Redesigning a minibinder against a Bacillota flavodoxin

The target was a flavodoxin from Bacillota, a member of a family of small electron carriers that use a flavin cofactor.

Target sequence: MSKTAIVYWSGTGNTEALANKIYESAKSLGKDVQIFTAGEFSEDKVGEFDTVIYGCPSMGCEQLEDFEFEPMFERCKPKLKDKSIALFGSYGWGGGEWMRQWEDDCRNIGANLIFESIICNDAPDDEALSKCEELAKTL

Starting binder, 63 residues: KEEAYNILKEARLRLWIIEDGLWKIMEAVEEGSPVWNRAQRLIEIVEAKAEELKEMMKEVLAQ

Co-folded model of the target and the binder:
């Protein structure tokens, strides 16, 4: 049974809603999944999991959250080569550019993106929640 | 220490909520209009203050 970590930061709750949907869907399917906030996760935990699903909303000018999430993710990067990962997050404005840049960064370090990144404008709609369920099935 | 950190973190989150609203206004009005230009300048101020709060958060954690 593969082990999965879901690691996220959320400001207004929209990214947390995506994280919880992935978690509850995976649990309901009997998957071995644990959920962490950005402050609870560290690079030395990356090796404990077969898959790490990272979530962070678009902040400011389409950037990752810069105090808790981005420093944690930067420390994880050296351990993500060939690692199975997936990405998710919400945005309030723009067109998802933070996620495209984040995907490019992950590909450049050699991480294995196992699923299309899940994004939503503000609160998750039914399509985003359905993608969370589909991601959970792949774990 | 923990209380002060959380107060600063909440203040920074509120600045980002304001910034998000300013970006939304810029999408809703004509580029280069007076409102568009004022929103852009306000974003710069908000981002500078968010950086100041970030430094305060570091200082609180160092205590």
């Amino acid at each position: 049974m593969s082990k999965t970590a879901i690691v996220y930061w959320s400001g207004t709750g929209n990214t947390e809603a995506l994280a919880n949907k992935i978690y509850e869907s995976a649990k309901s399917l009997g998957k071995d999944v644990q959920i962490f906030t950005a402050g609870e996760f560290s690079e030395d935990k990356v090796g404990e999991f077969d898959t790490v699903i990272y979530g962070c909303p678009s902040m400011g000018c389409e950037q990752l959250e810069d105090f808790e999430f981005e420093p944690m993710f930067e420390r994880c990067k050296p351990k993500l080569k060939d690692k199975s990962i997936a990405l998710f997050g919400s945005y309030g404005w723009g067109g998802g550019e933070w996620m495209r840049q984040w995907e490019d960064d992950c590909r450049n370090i050699g991480a294995n993106l196992i699923f299309e990144s899940i994004i939503c404008n503000d609160a998750p709609d039914d399509e985003a929640l359905s993608k969370c369920e589909e991601l959970a099935k792949t774990l | 220490k923990e209380e002060a950190y959380n107060i600063l973190k909440e203040a920074r989150l509120r600045l980002w909520i304001i910034e998000d609203g300013l970006w939304k206004i810029m999408e809703a009005v004509e580029e280069g209009s007076p409102v568009w230009n004022r929103a852009q300048r306000l974003i710069e101020i908000v981002e500078a203050k968010a950086e100041e709060l970030k430094e305060m958060m570091k200082e609180v954690l160092a205590q």

The site consisted mostly of target loops, including Gly11 and Thr12, Met59 to Cys61, Asp66 and Phe67, and Gly92 and Trp93, along with Trp9 on a strand and Glu68 in a helix. The binder faced it with two helices. All structures and binding outcomes here were computed from models of the complex, not measured. Each trial changed binder residues in the baseline, meaning the best design up to that point.

1. W16F and E19R altered the first helix, where Trp16 lay against target Trp9, Met59 and Glu65, and Glu19 touched target Gly60. Predicted affinity fell sharply, and the starting design remained the baseline. The model could not place the binder reliably, so there were no contacts to separate the effect of the smaller ring from that of the charge reversal.

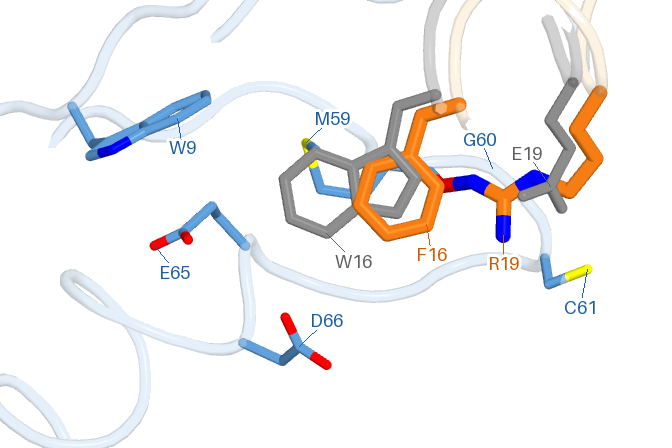
W16F and E19R near target Trp9, Met59, Gly60 and Glu65, with old side chains in gray, new ones in orange and target residues in blue. Each close-up shows one of several predicted models, with close polar atoms joined by dashes; some don't hold up in repeat predictions, and the text doesn't count them.

2. Y5V replaced a tyrosine that packed on target Phe67 and hydrogen-bonded to Glu68. K54R replaced a second-helix lysine that touched Phe67 and formed a salt bridge with target Asp66. Predicted affinity held about level, and neither change was kept. Val5 lost the hydrogen bond and Arg54 kept the bridge but left Phe67. Both Val5 and binder Lys9 touched that ring, which may have compensated.

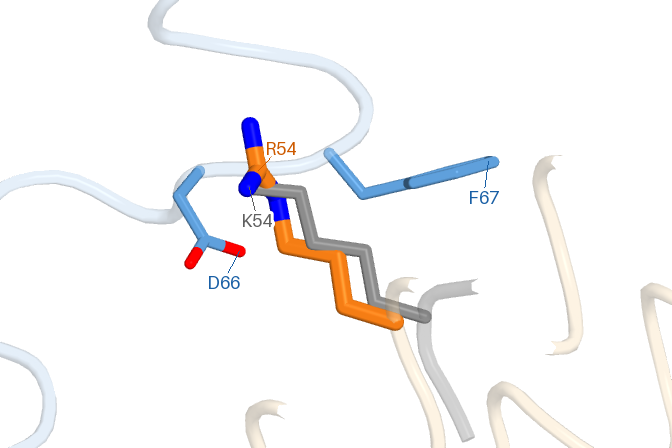
K54R beside target Asp66 and Phe67.

3. E51H removed an acid lying close to target Asp66, while K54H replaced the lysine bridged to it. The pair was inferior by the score and was dropped. His51 made no steady contact, and His54 touched target Asp66 and Phe67 without a salt bridge. Mostly neutral yet polar, histidine may have offered too little nonpolar packing to make up for the lost charge pair.

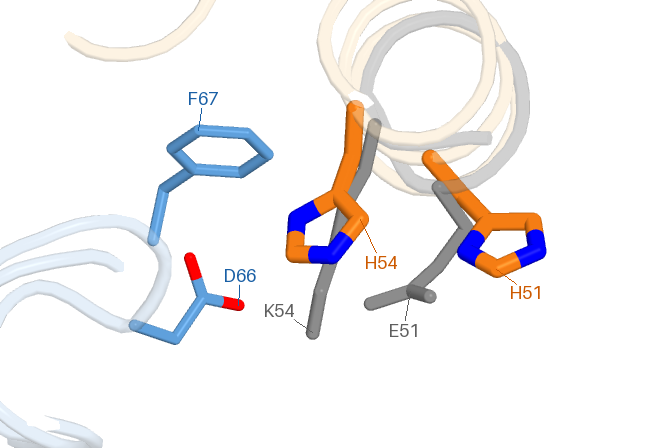
K54H and E51H with target Asp66 and Phe67.

4. K9R changed the binder's salt-bridge partner for target Glu68, and E19S shortened the side chain resting on target Gly60. Predicted affinity was essentially unchanged, so the baseline stood. Arg9 kept the bridge, while Ser19 lost steady contact. Binder Trp16 traded target Trp9 and Glu65 for Gly60, and binder Tyr5 lost its hydrogen bond. Either basic residue seemed to serve at position 9.

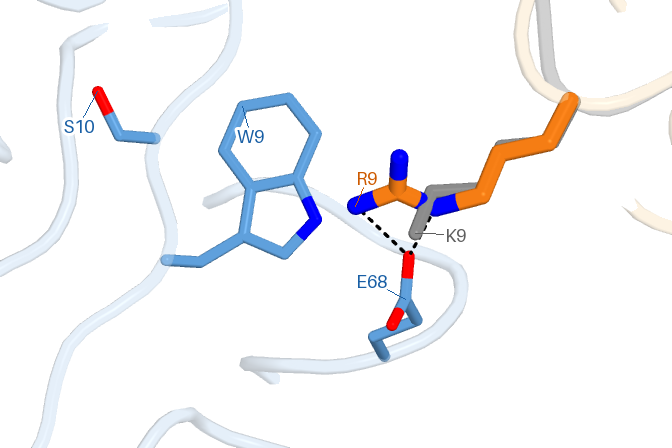
K9R near target Trp9, Ser10 and Glu68.

5. K9V took the charge off the residue paired with target Glu68, and E51D shortened the acid near target Asp66. Predicted affinity fell, and both were discarded. Val9 made no steady contact, Asp51 still faced a like charge, and binder Lys24 lost its bridge to target Asp122. Giving up favorable charge pairs while keeping a repulsive one was a plausible cause.

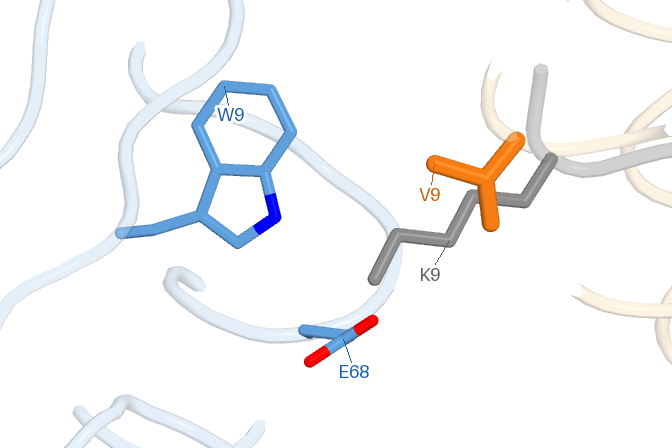
K9V with target Trp9 and Glu68.

6. L13F enlarged the residue against target Gly11, and I17V trimmed the one against target Thr12. The design was far inferior by the score and was set aside. No dependable binding arrangement emerged. Glycine leaves the loop backbone exposed to close packing, so a rigid ring might have crowded it, though the smaller valine could also have mattered.

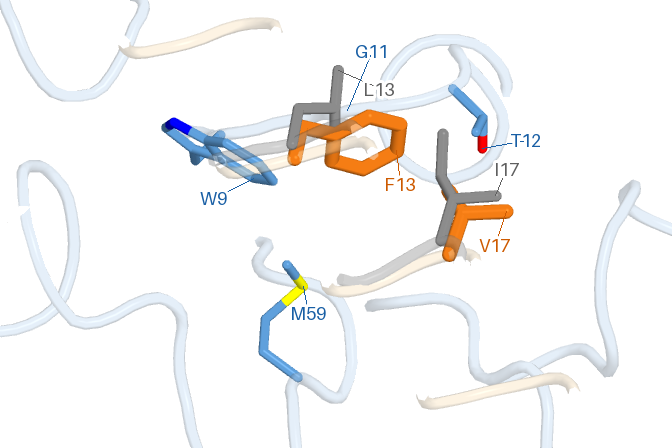
L13F and I17V near target Trp9, Gly11, Thr12 and Met59.

7. W16Y and W23R replaced two binder tryptophans, the first touching target Trp9, Met59 and Glu65, the second target Cys61 and Trp93. Predicted affinity rose, and this became the baseline. Tyr16 settled on Met59 and Gly60, while Arg23 kept both of its predecessor's partners. Binder Lys9, Leu13 and Asp20 gained contacts with target Trp9, Thr12 and Trp93 respectively, although binder Lys24 lost its bridge to Asp122. Slimmer side chains may have let the helix seat better, and arginine can lie favorably against an aromatic ring, but neither change was tested alone.

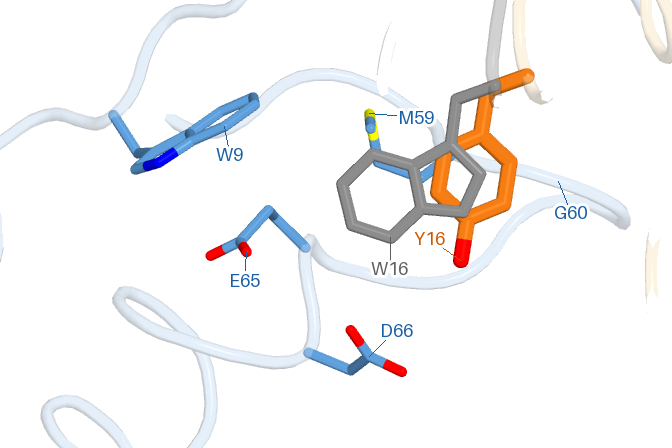
W16Y among target Trp9, Met59, Gly60 and Glu65.

8. Y5F removed the hydroxyl from the tyrosine contacting target Phe67 and Glu68, and R23S cut back the arginine on target Cys61 and Trp93. Predicted affinity fell steeply, leaving the baseline in place. The complex was too uncertain to read contacts from. Since Val5 had been tolerated without a hydroxyl, the short serine was the likelier cause.

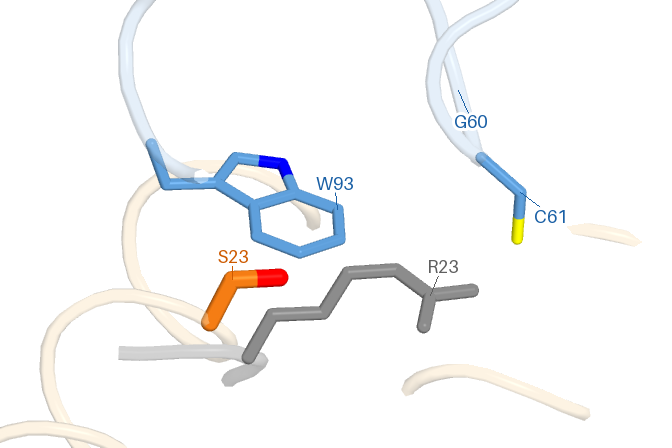
R23S near target Gly60, Cys61 and Trp93.

9. R23S was paired with E27Q, which neutralized a glutamate that packed on and hydrogen-bonded to target Trp93, also a partner of Arg23. By the score this was greatly inferior, and it was not kept. Again the binder had no reliable placement. Two such results sharing R23S suggested that position 23 needed a side chain long enough to reach Trp93.

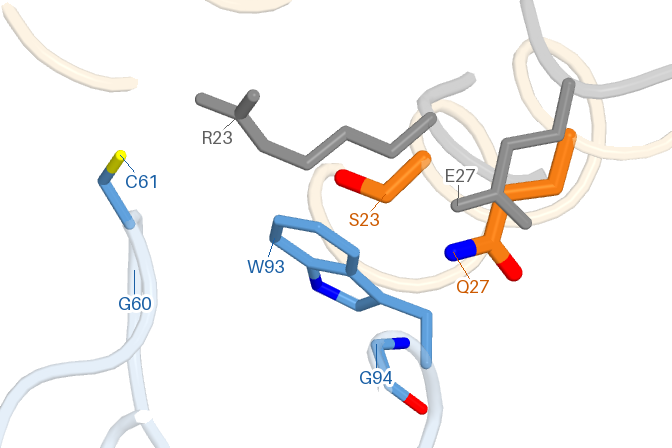
R23S and E27Q beside target Cys61, Trp93 and Gly94.

10. R12K swapped the base bridged to target Asp66, and E19H replaced the acid on target Gly60. There was a large fall in predicted affinity, so both changes were dropped. Lys12 and His19 nevertheless kept those contacts. Binder Arg23 left target Cys61, Asp20 left Gly92 and Glu27 lost its bond to Trp93, while binder Lys24 regained Gly92 and Asp122. This hinted at a shifted helix but did not explain the size of the fall.

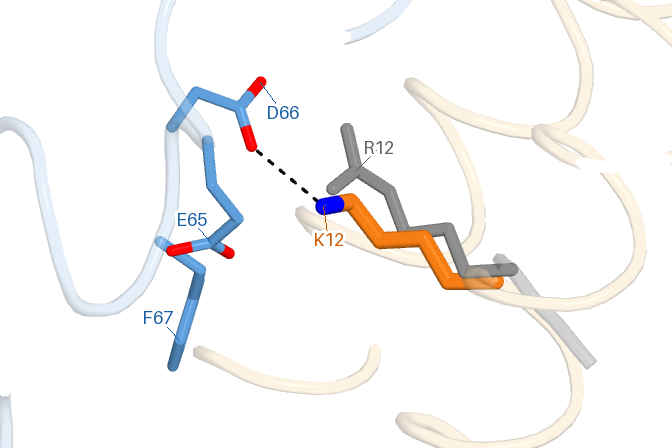
R12K with target Glu65, Asp66 and Phe67.

11. Y5L replaced the tyrosine at target Phe67 and Glu68, and R23E reversed the charge beside target Cys61 and Trp93. Predicted affinity fell, and the baseline stayed. Leu5 held only Phe67 and Glu23 only Trp93. The contacts that binder Lys9, Leu13 and Asp20 had gained in trial 7 disappeared. Glutamate apparently had enough reach to preserve a pose, but may have suited this acidic target less well than arginine.

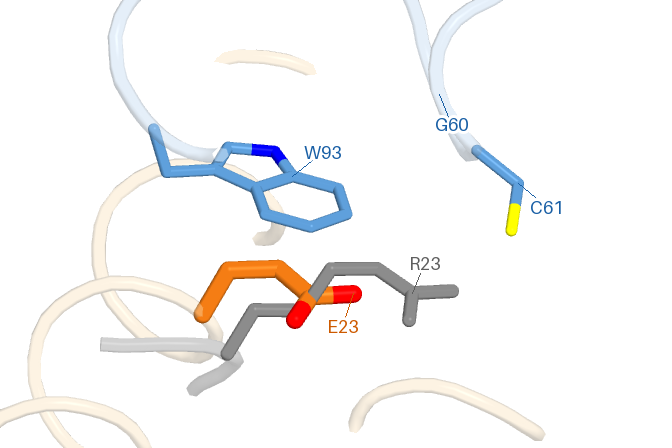
R23E near target Gly60, Cys61 and Trp93.

12. K58E and L61F changed two second-helix residues that both packed on target Phe67. The result was inferior by the score and was not carried forward. Both new side chains still touched Phe67, so the contacts gave no clear explanation. An added acid near target Asp66 and Glu68, or the bulkier ring, might have been unfavorable.

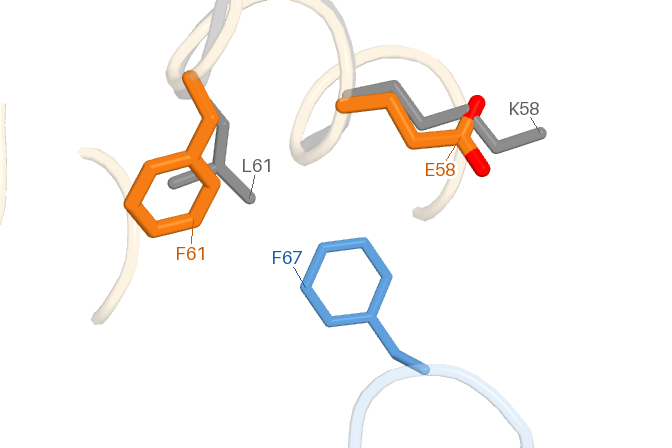
L61F and K58E around target Phe67.

13. I17L altered the branching of the residue on target Thr12, and K58V replaced a lysine on target Phe67. Predicted affinity stayed about the same, as did the baseline. Both contacts survived, suggesting that position 58 contributed through its hydrocarbon portion more than its charge.

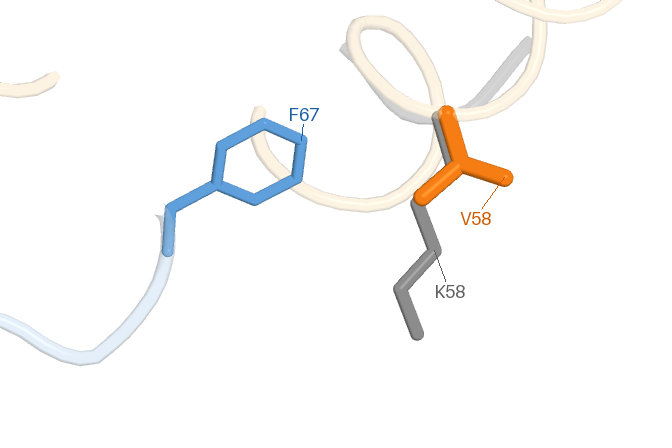
K58V against target Phe67.

14. D20H replaced an aspartate touching target Gly92 and Trp93, and K58I replaced the lysine on target Phe67. Predicted affinity fell, and neither was retained. His20 kept Trp93 but traded Gly92 for Gly60, hydrogen-bonding to its backbone, while Ile58 stayed on Phe67. With the similar Val58 tolerated, histidine was the likelier cause, despite its new hydrogen bond.

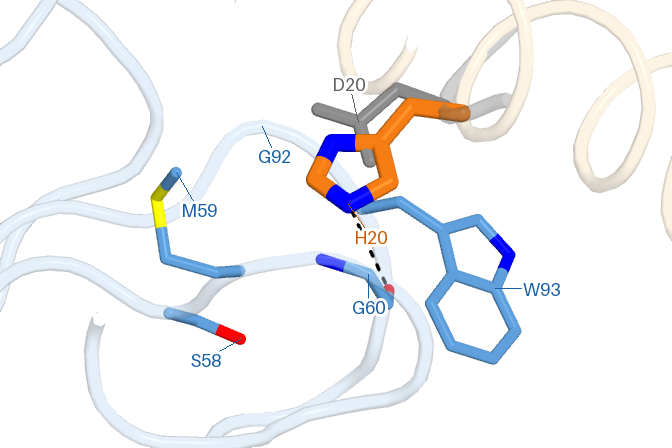
D20H among target Met59, Gly60, Gly92 and Trp93.

15. K1R changed a terminal residue with no steady target contact, and E19D shortened the acid on target Gly60. This design was inferior by the score and was dropped. Arg1 remained out of contact, and Asp19 only grazed Gly60. Lost packing alone was a poor explanation, since Ser19 had been tolerated without it. Aspartate's charge close to the helix backbone may have mattered.

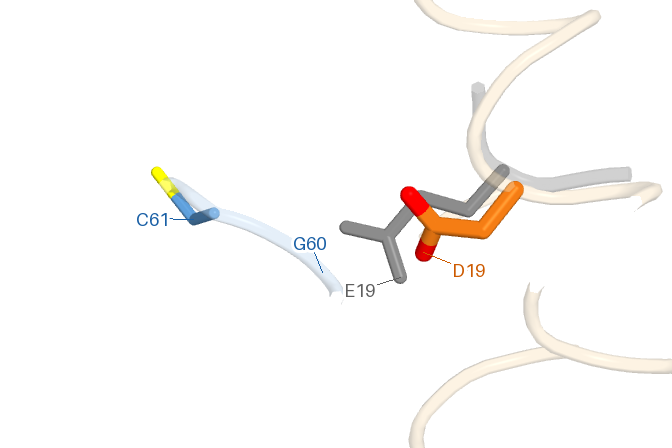
E19D beside target Gly60 and Cys61.

16. K9E reversed the charge of the lysine touching target Trp9 and bridged to Glu68. E27D shortened the glutamate on target Trp93. Predicted affinity fell, so the baseline was unchanged. Glu9 hydrogen-bonded to Trp9 but sat near target Glu65 and Glu68, and that repulsion probably outweighed a new bridge from binder Arg12 to Glu65. Asp27 kept the hydrogen bond to Trp93 but lost the packing.

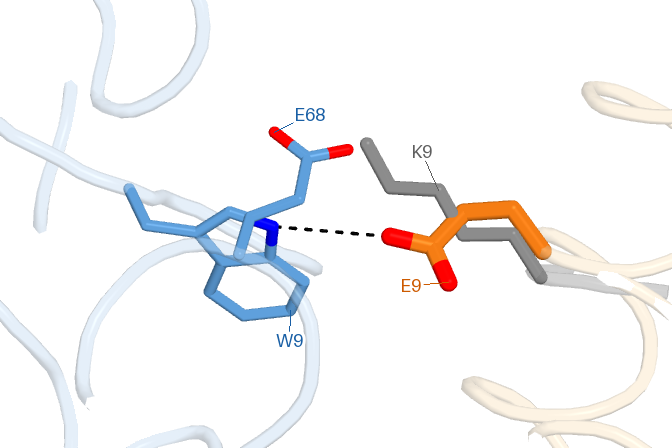
K9E with target Trp9 and Glu68.

17. E27D, at the Trp93 contact, was combined with K54F, which replaced the lysine packed on target Asp66 and Phe67 and bridged to the former. The pair was superior by the score and became the baseline. Asp27 again hydrogen-bonded to target Trp93. Phe54 packed on Asp66 and Phe67, and binder Glu51 no longer sat close to Asp66. Aromatic packing and reduced repulsion may have more than repaid the lost bridge, though Asp27 could have contributed.

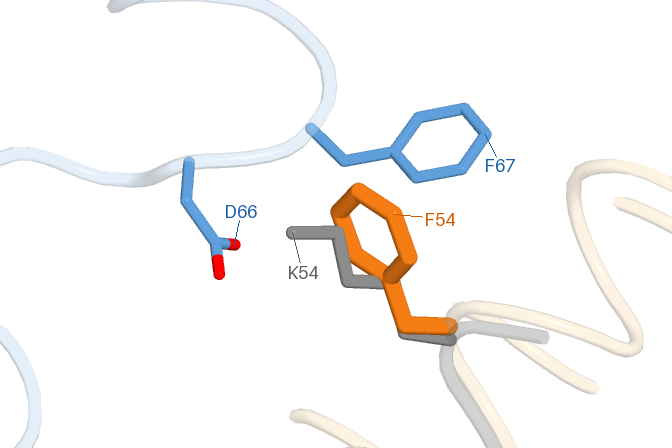
K54F against target Asp66 and Phe67.

18. M26K and A50K put lysines at two positions, one on each helix, that had no steady target contact. Predicted affinity rose, and both were kept. Lys26 still made no steady contact and Lys50 merely brushed target Gly60, while binder Asp20 and Lys24 lost their contacts with target Gly92. Direct contacts did not explain the gain, but added positive charge may have complemented the acidic target.

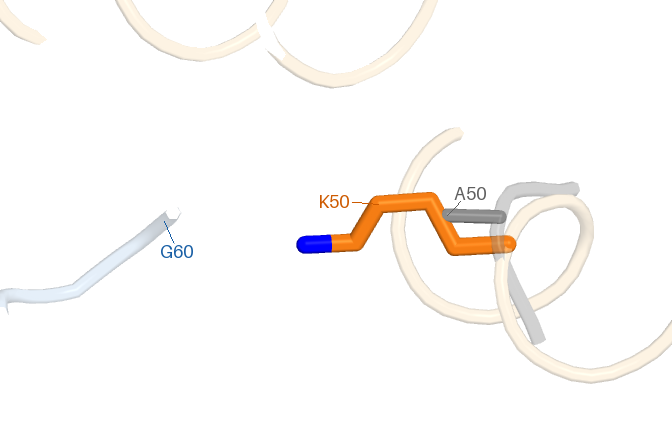
A50K near target Gly60.

The best design came from trial 18 and carried W16Y, W23R, M26K, E27D, A50K and K54F. It was far superior to the start by the score, with a confidently modelled interface.

Final binder: KEEAYNILKEARLRLYIIEDGLRKIKDAVEEGSPVWNRAQRLIEIVEAKKEELFEMMKEVLAQ

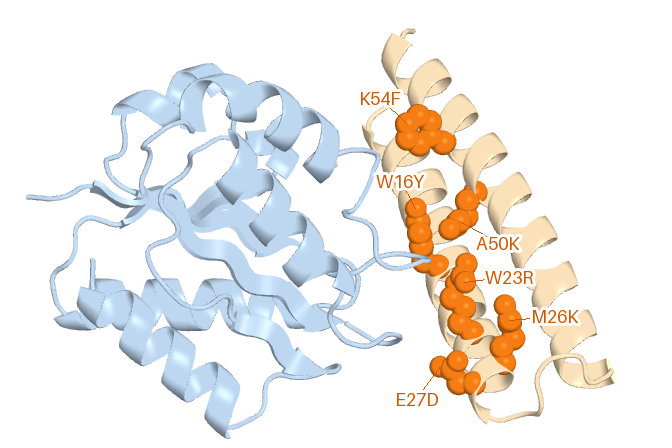
The whole final complex, with the target in pale blue, the binder in pale orange and side chains that differ from the start as orange spheres.

For this target, the predictions favored a first helix laid along the loops, with aliphatic residues at binder positions 13 and 17 against target Gly11 and Thr12, and tyrosine at 16 on Met59 and Gly60. Basic residues at 9 and 12 paired with target Glu68 and Asp66, with arginine the safer choice at 12. Target Trp93 was best served by a long arginine at 23 and a hydrogen-bonding acid at 27, with binder Lys24 alongside. Target Phe67 favored a largely nonpolar surround of binder Tyr5, Phe54, Met57, Leu61 and the hydrocarbon portion of Lys58. Lysines at peripheral positions 26 and 50 also appeared helpful.

The predictions argued most consistently against a very short side chain at 23 and against losing the positive charge at 9. Because changes came in pairs, the case was less certain against new acids at 23 or 58, phenylalanine at 13, histidine at 20, and arginine, histidine or aspartate in place of binder Glu19.